A nanobody against a helical surface of an alphaproteobacterial monooxygenase

The nanobody covers a mostly helical surface of a monooxygenase from Alphaproteobacteria, where aromatic and aliphatic side chains lie among lysines and a few acidic residues. All structures and binding outcomes described here are computed, not measured.

Target sequence: MITAIVKFNVPHNIKRTEIETNMRKIAPNFKGVNGLIRKNFIIDDSNQIAGGVYTWKSLREANKFYAQGGKWRKSINDLYGADPEIALFDTPILVDNSSDEILGSS

Starting nanobody: QVQLQESGGGLVQAGGSLRLSCTASGRTSGITRTGWFRQAPGKEREFVATVVVLIGRTDYADSVKGRFTISRDNAKNTVYLQMNSLKPEDTAVYYCAARDFGTDPDDDDFDYWGQGTQVTVSS

Predicted structure:
């Protein structure tokens, strides 16, 4: 499993409520995404940084989704005029108390 | 599913003006960008203008800069192309296009296309 931490700057003139509205509008587009286990949409306290925390089945699927020149990057740029920063981490174990699951190499 | 319907095409004399409209229906909430393309007979389809839905950023082909203006009415899910100082070389079928928020890396750059509206500029 791979965890991706995605962050990008939000223009100062976009209000918190508008950021959240945009997230709600695009959230359905993530249903059925190949290899995506979950995504948390995130916003910092100052409403200057938005992004997501993704859990992927594989590095290959994550790399394909985040590829340079890819449509996801273009879509983030369309919404916010931003280039996303993406950090990928190997995820040996996931504990999910909401579903009562421990996923990983055990 | 998004459906796009163009209108406003027609015959106009060189130096004249036309305004094209494109109205989107269906699940439009994920659309991030709309724009116009055109195709003259025997030529490849070419980019004309685009507008980003949320922030309103526009871009134009060099051949139309200063003559064409793209704008959007978000409440009506409608994008407009105001075409001024029309030339015979602007004669083409004009297509509206829309980009949905991209979550499939194999998808095309624009997801939805209208059926086109004819613009004919006579000398």
């Amino acid at each position: 499993m791979i965890t991706a931490i995605v962050k990008f700057n939000v223009p100062h003139n976009i209000k918190r409520t508008e950021i959240e509205t945009n997230m709600r509008k695009i959230a359905p587009n993530f249903k059925g995404v190949n290899g995506l286990i979950r995504k948390n949409f995130i916003i910092d306290d100052s409403n200057q940084i938005a992004g997501g925390v993704y859990t992927w089945k594989s590095l290959r699927e994550a790399n394909k989704f985040y590829a340079q020149g890819g449509k996801w990057r273009k879509s983030i740029n369309d919404l916010y005029g931003a280039d996303p920063e993406i950090a990928l981490f190997d995820t040996p174990i996931l504990v999910d108390n909401s579903s009562d699951e421990i996923l990983g190499s055990s | 599913q998004v459906q796009l319907q163009e209108s406003g095409g027609g015959l106009v004399q060189a130096g004249g003006s036309l305004r094209l409209s494109c109205t989107a229906s269906g699940r439009t909430s994920g659309i991030t960008r709309t724009g116009w393309f055109r195709q003259a007979p025997g030529k490849e389809r070419e980019f004309v203008a685009t507008v980003v839905v949320l922030i309103g950023r526009t871009d134009y082909a060099d051949s139309v800069k200063g003559r064409f203006t793209i704008s959007r009415d978000n409440a009506k899910n409608t994008v407009y192309l105001q075409m001024n100082s029309l030339k015979p070389e602007d004669t083409a079928v004009y297509y509206c296009a829309a980009r949905d928020f991209g979550t499939d890396p194999d998808d095309d750059d624009f997801d939805y296309w209208g059926q086109g509206t004819q613009v004919t500029v006579s000398s």

Numbering is sequential along each chain, and CDR1 to CDR3 are the nanobody's binding loops. Every edit is made in the nanobody, and each design is built on and compared with the best design so far.

1. Ile55Val shortens a CDR2 residue that only grazes target Ile14, Asn77, Asp78, Leu79 and Gly81. Predicted affinity is essentially unchanged, and the edit is not kept. Valine makes no consistent contact, suggesting that isoleucine contributes little here.

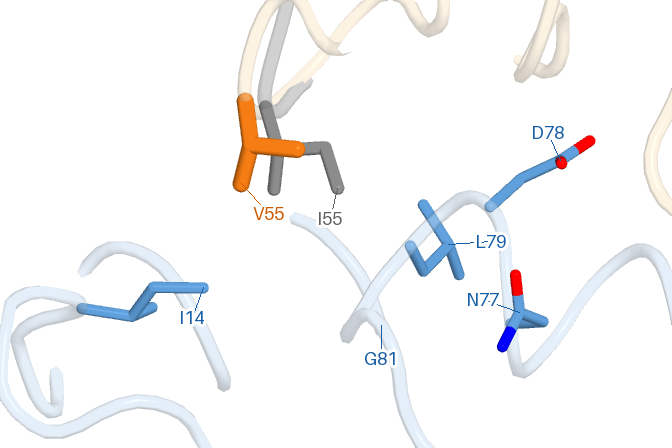
Ile55Val, with the old side chain gray, the new one orange, and target Ile14, Asn77, Asp78, Leu79 and Gly81 blue. Here and below, any dashes link polar atoms that lie close in one sampled model; some don't hold up in repeat predictions, and the text doesn't count them.

2. Arg99Glu reverses the charge of a CDR3 residue that forms a salt bridge with target Asp78 and lies against Lys71 and Lys74, close to the latter's positive charge. The edit is predicted to weaken binding and is dropped. Glutamate pairs with Lys74 but probably repels Asp78, which also loses contacts with binder Thr32 and Arg33.

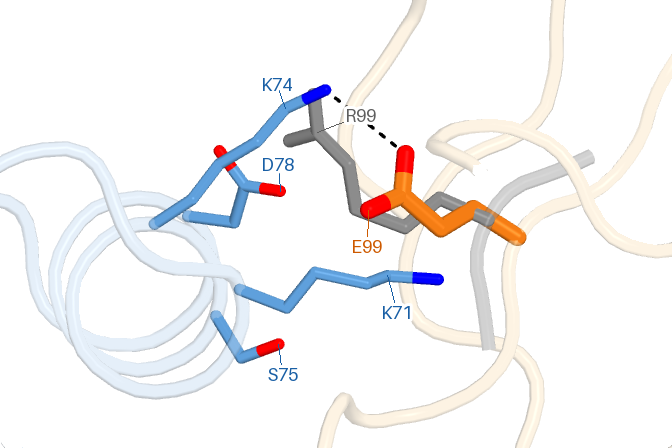
Arg99Glu with target Lys71, Lys74, Ser75 and Asp78.

3. Gly102Gln adds a side chain where the CDR3 backbone hydrogen-bonds to target Ser75. Predicted affinity is lower, so glycine stays. Glutamine keeps that bond, touches target Lys71 and adds a backbone bond to Trp72, but binder Thr32 loses its hold on target Asp78. Accommodating the side chain may shift the loops.

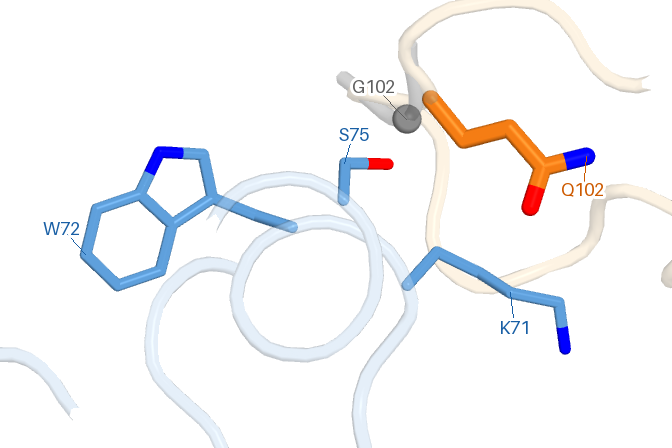
Gly102Gln with target Lys71, Trp72 and Ser75.

4. Gly102Trp places a bulky ring at the same backbone contact with target Ser75. This design is expected to be a much weaker binder and is discarded. No reliable bound arrangement emerges, so crowding is only a plausible explanation.

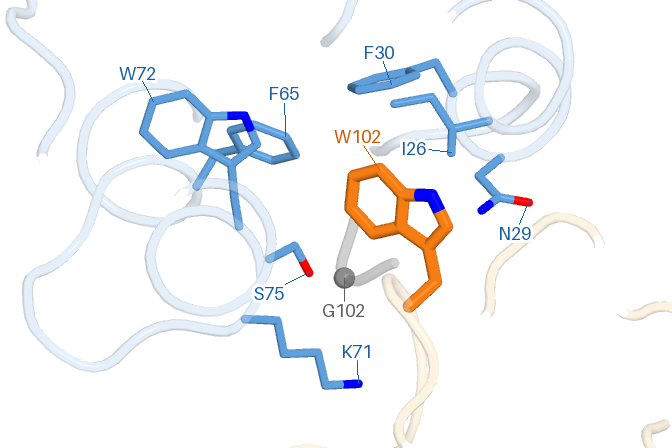
Gly102Trp amid target residues including Phe30, Phe65, Trp72 and Ser75.

5. Arg99Gln neutralizes the CDR3 partner of target Asp78. The edit is predicted to be severely damaging, and arginine is retained. The complex cannot be modelled with confidence. Loss of the salt bridge could explain both results at this position, with glutamate perhaps partly compensating through target Lys74.

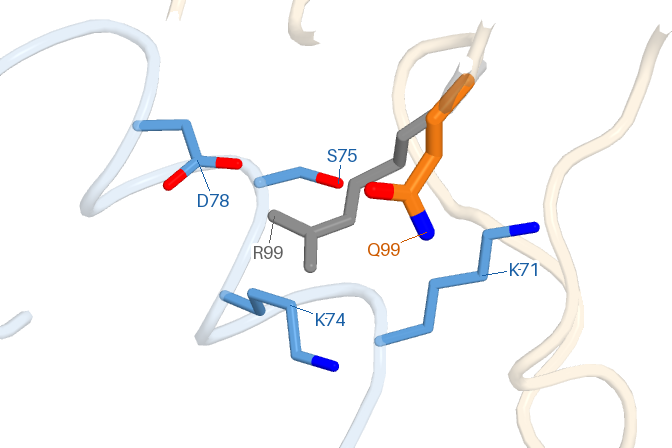
Arg99Gln with target Lys71, Lys74, Ser75 and Asp78.

6. Ser29Asp/Leu54Tyr/Asp108Pro alters all three loops. Ser29 touches target Lys25, Leu54 rests against target Glu18 and Leu79, and the Asp108 backbone bonds to target Lys71. The design is predicted to bind more tightly and becomes the best design so far. Asp29 and Pro108 preserve the earlier contacts, while Tyr54 keeps Leu79 and exchanges Glu18 for target Ile14 and Asn22. Broader packing, charge attraction or a stiffer CDR3 could each help, but their effects are not separated.

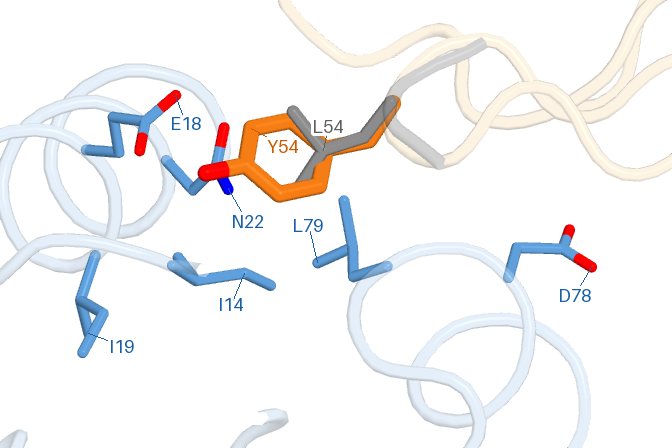
Leu54Tyr with target residues including Ile14, Glu18, Asn22 and Leu79.

7. Val52Ala trims a CDR2 side chain lying against target Asp78. Predicted affinity is higher, and the edit is carried forward. Alanine still touches Asp78, and binder Ile55 now meets target Asp78 and Tyr80, although binder Arg27 loses its hydrogen bond to target Asn29. The smaller residue may let CDR2 settle closer.

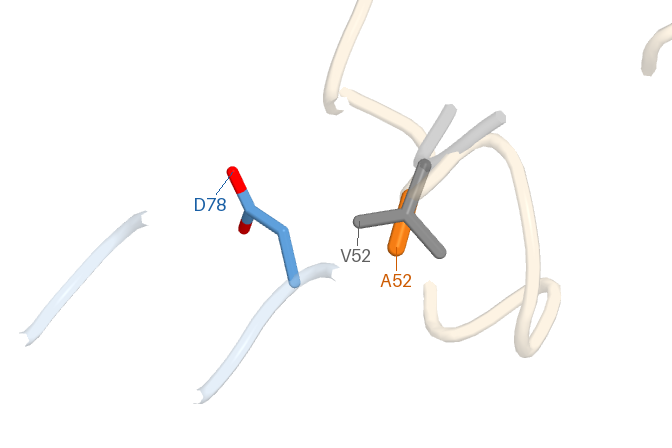
Val52Ala beside target Asp78.

8. Gly102His introduces an imidazole ring at the CDR3 residue bonded to target Ser75. The design is predicted to bind far more weakly and is set aside. Histidine retains the bond and reaches target Lys71, but binder Arg99 loses that lysine, and binder Ala52 and Ile55 lose target Asp78. As with glutamine and tryptophan, there seems to be too little room.

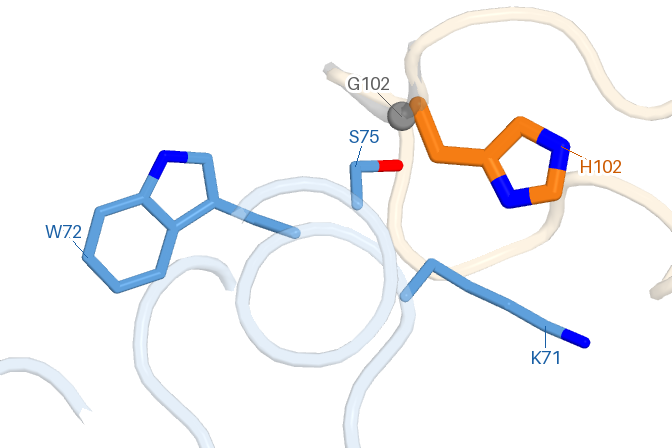
Gly102His with target Lys71, Trp72 and Ser75.

9. Arg99Gly/Phe101Trp/Pro108Arg changes three CDR3 residues. Arg99 pairs with target Asp78, the Pro108 backbone bonds to target Lys71, and Phe101 nestles among target Ile26, Phe30, Trp72, Ser75, Ile76 and Leu79. Predicted affinity is much lower, and none of the edits is kept. Without a dependable structure the cause is uncertain, although losing Arg99 is already costly in designs 2 and 5.

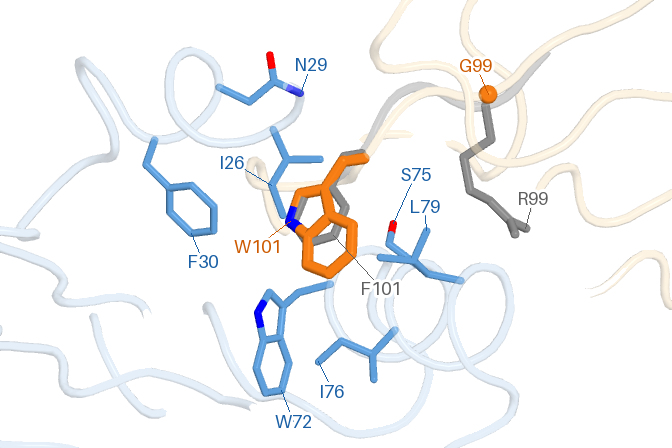
Phe101Trp and Arg99Gly with target residues including Ile26, Phe30, Trp72 and Leu79.

10. Thr103Val replaces a hydroxyl with a methyl group in a CDR3 residue that touches target Asn29 and Phe30 and hydrogen-bonds to the Asn29 backbone. The result is expected to be a weaker binder and is not adopted. Valine adds contacts with target Val33 and Phe65, but the hydrogen bond disappears, as does one from binder Asp100 to Asn29. Here the extra packing apparently fails to offset the losses.

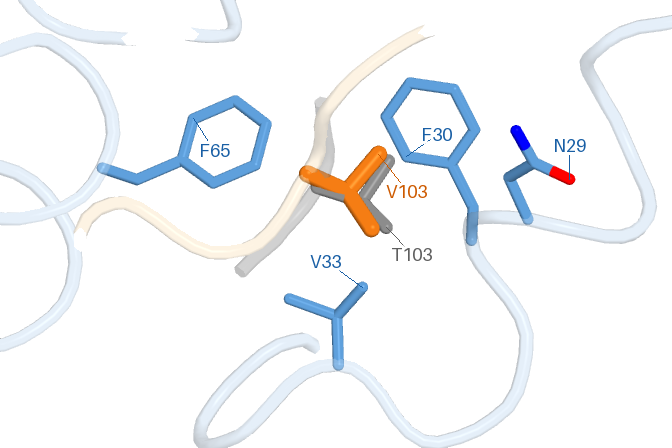
Thr103Val with target Asn29, Phe30, Val33 and Phe65.

11. Tyr54Asp/Thr103Gln/Asp106Tyr replaces the ring against target Asn22 and Leu79, the threonine bonded to target Asn29, and a CDR3 salt-bridge partner of target Lys64. Together the edits are predicted to weaken binding greatly, and they are dropped. Asp54 scarcely reaches the target, Gln103 keeps the bond to Asn29, and Tyr106 lies against Lys64 without pairing charges. Lost packing and the lost salt bridge may both contribute.

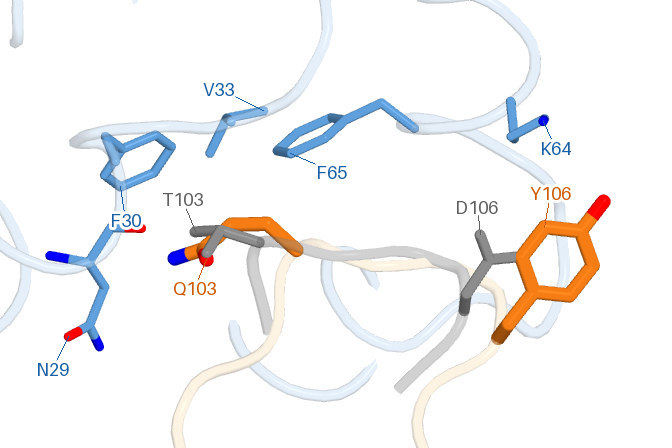
Thr103Gln and Asp106Tyr with target Asn29, Phe30, Val33, Lys64 and Phe65.

12. Asp29Ser/Ile55Thr/Thr103Val edits residues that contact, respectively, target Lys25, Asp78 and Tyr80, and Asn29 and Phe30. Predicted affinity is lower, leaving design 7 in place. Ser29 only brushes Lys25, Thr55 retains just Tyr80, and Val103 again trades a hydrogen bond for nonpolar contacts. Given design 10, valine alone might account for the decline.

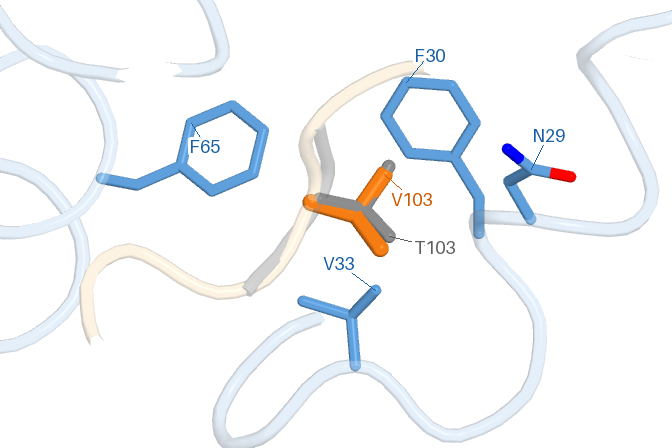
Thr103Val beside target Asn29, Phe30, Val33 and Phe65.

13. Arg33Gln/Thr103Ile/Asp109Trp changes the threonine at target Asn29 and two salt-bridging residues, Arg33 in CDR1 (paired with target Asp78) and Asp109 in CDR3 (paired with target Lys74). The combination is predicted to be highly damaging and is discarded. Ile103 packs much as valine does and Trp109 covers target Gly70, Lys71 and Lys74, but Gln33 makes little contact and binder Thr32 loses target Asp78 and Leu79. The added packing probably cannot replace two salt bridges.

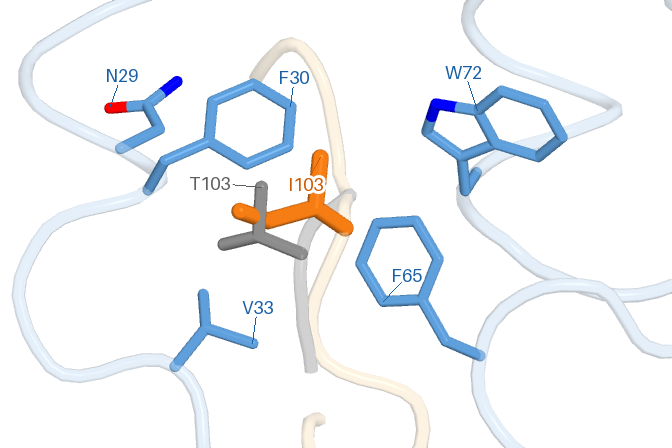
Thr103Ile with target Asn29, Phe30, Val33, Phe65 and Trp72.

14. Thr32Ile/Tyr54Leu/Phe101Leu replaces a CDR1 hydrogen-bond partner of target Asp78 and two aromatic residues, all three touching target Leu79. This design is expected to be a far weaker binder and is not kept. Ile32 packs without the hydrogen bond, Leu54 resumes its original contacts, and Leu101 loses target Phe30, Trp72, Ser75 and Ile76. Poorer filling of the hydrophobic patch is a likely contributor, though no edit is isolated.

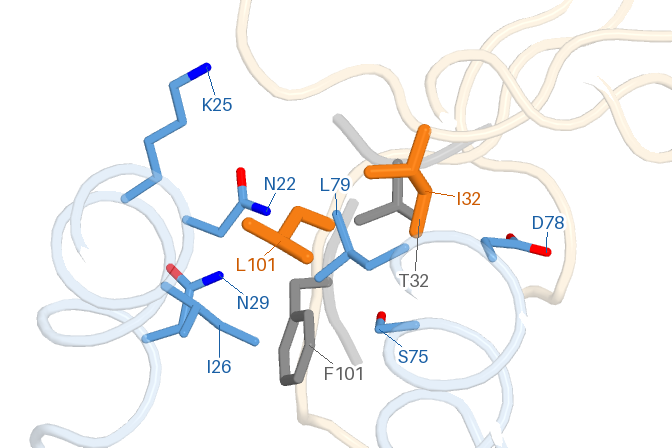
Phe101Leu and Thr32Ile with target residues including Ile26, Ser75, Asp78 and Leu79.

15. Asp29Ser/Tyr54Arg/Thr103Val revisits the residues touching target Lys25, Asn22 and Leu79, and Asn29 and Phe30. The set is predicted to strengthen binding and is carried forward. Arg54 forms a salt bridge with target Glu18, touches Ile14 and hydrogen-bonds to the Asn13 backbone. The Ser29 backbone bonds to Lys25, and Val103 meets target Asn29, Phe30 and Phe65. Because the other two edits also occur in design 12, arginine is a plausible source of the gain, but it is not tested alone.

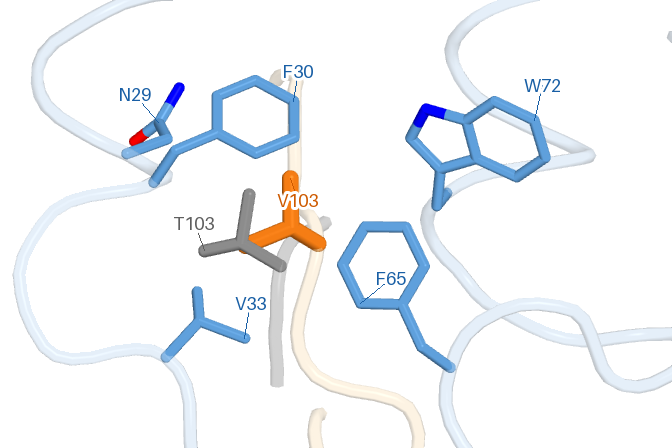
Thr103Val with target Asn29, Phe30, Val33, Phe65 and Trp72.

16. Arg33Leu puts a nonpolar side chain in place of the CDR1 arginine paired with target Asp78. Predicted affinity is far lower, so arginine stays. Leucine still touches Asp78 but cannot balance its charge, and binder Arg54 loses target Asn13 and Ile14. In agreement with design 13, this position appears to need its salt bridge.

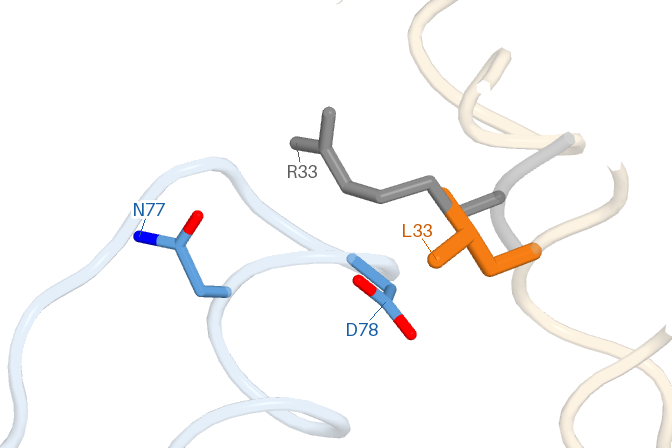
Arg33Leu with target Asn77 and Asp78.

Design 15 is the best overall, differing from the start by Val52Ala/Leu54Arg/Thr103Val/Asp108Pro. It is predicted to bind much more tightly than the starting nanobody, and its interface is modelled with confidence.

Final nanobody: QVQLQESGGGLVQAGGSLRLSCTASGRTSGITRTGWFRQAPGKEREFVATVAVRIGRTDYADSVKGRFTISRDNAKNTVYLQMNSLKPEDTAVYYCAARDFGVDPDDPDFDYWGQGTQVTVSS

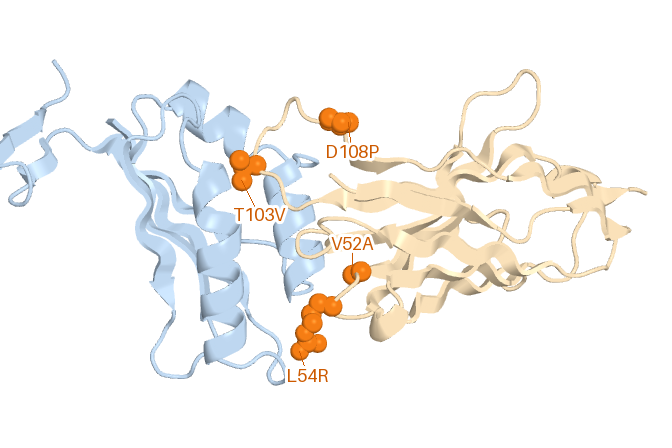
The final complex, with the target pale blue, the binder pale orange and side chains that differ from the start as orange spheres.

The predictions favor a binder that surrounds target Asp78 with arginines at positions 33 and 99, accompanied by a hydrogen bond from Thr32 and a small side chain at 52. They also favor glycine at 102, where the backbone approaches target Trp72 and Ser75. Binder Phe101 covers the hydrophobic patch around target Ile26 and Leu79, while binder Asp106, Asp109 and Asp111 pair with target Lys64, Lys74 and Lys71, although the case for these rests on combined edits or contacts alone. Arginine at 54, reaching target Glu18, and proline at 108 are favored as parts of combinations. Valine at 103 depends on its context and lowers predicted affinity on its own. The changes to avoid are removing either positive charge beside target Asp78, adding bulk at binder position 102 and, less certainly, replacing Phe101 or trading salt bridges for nonpolar contact.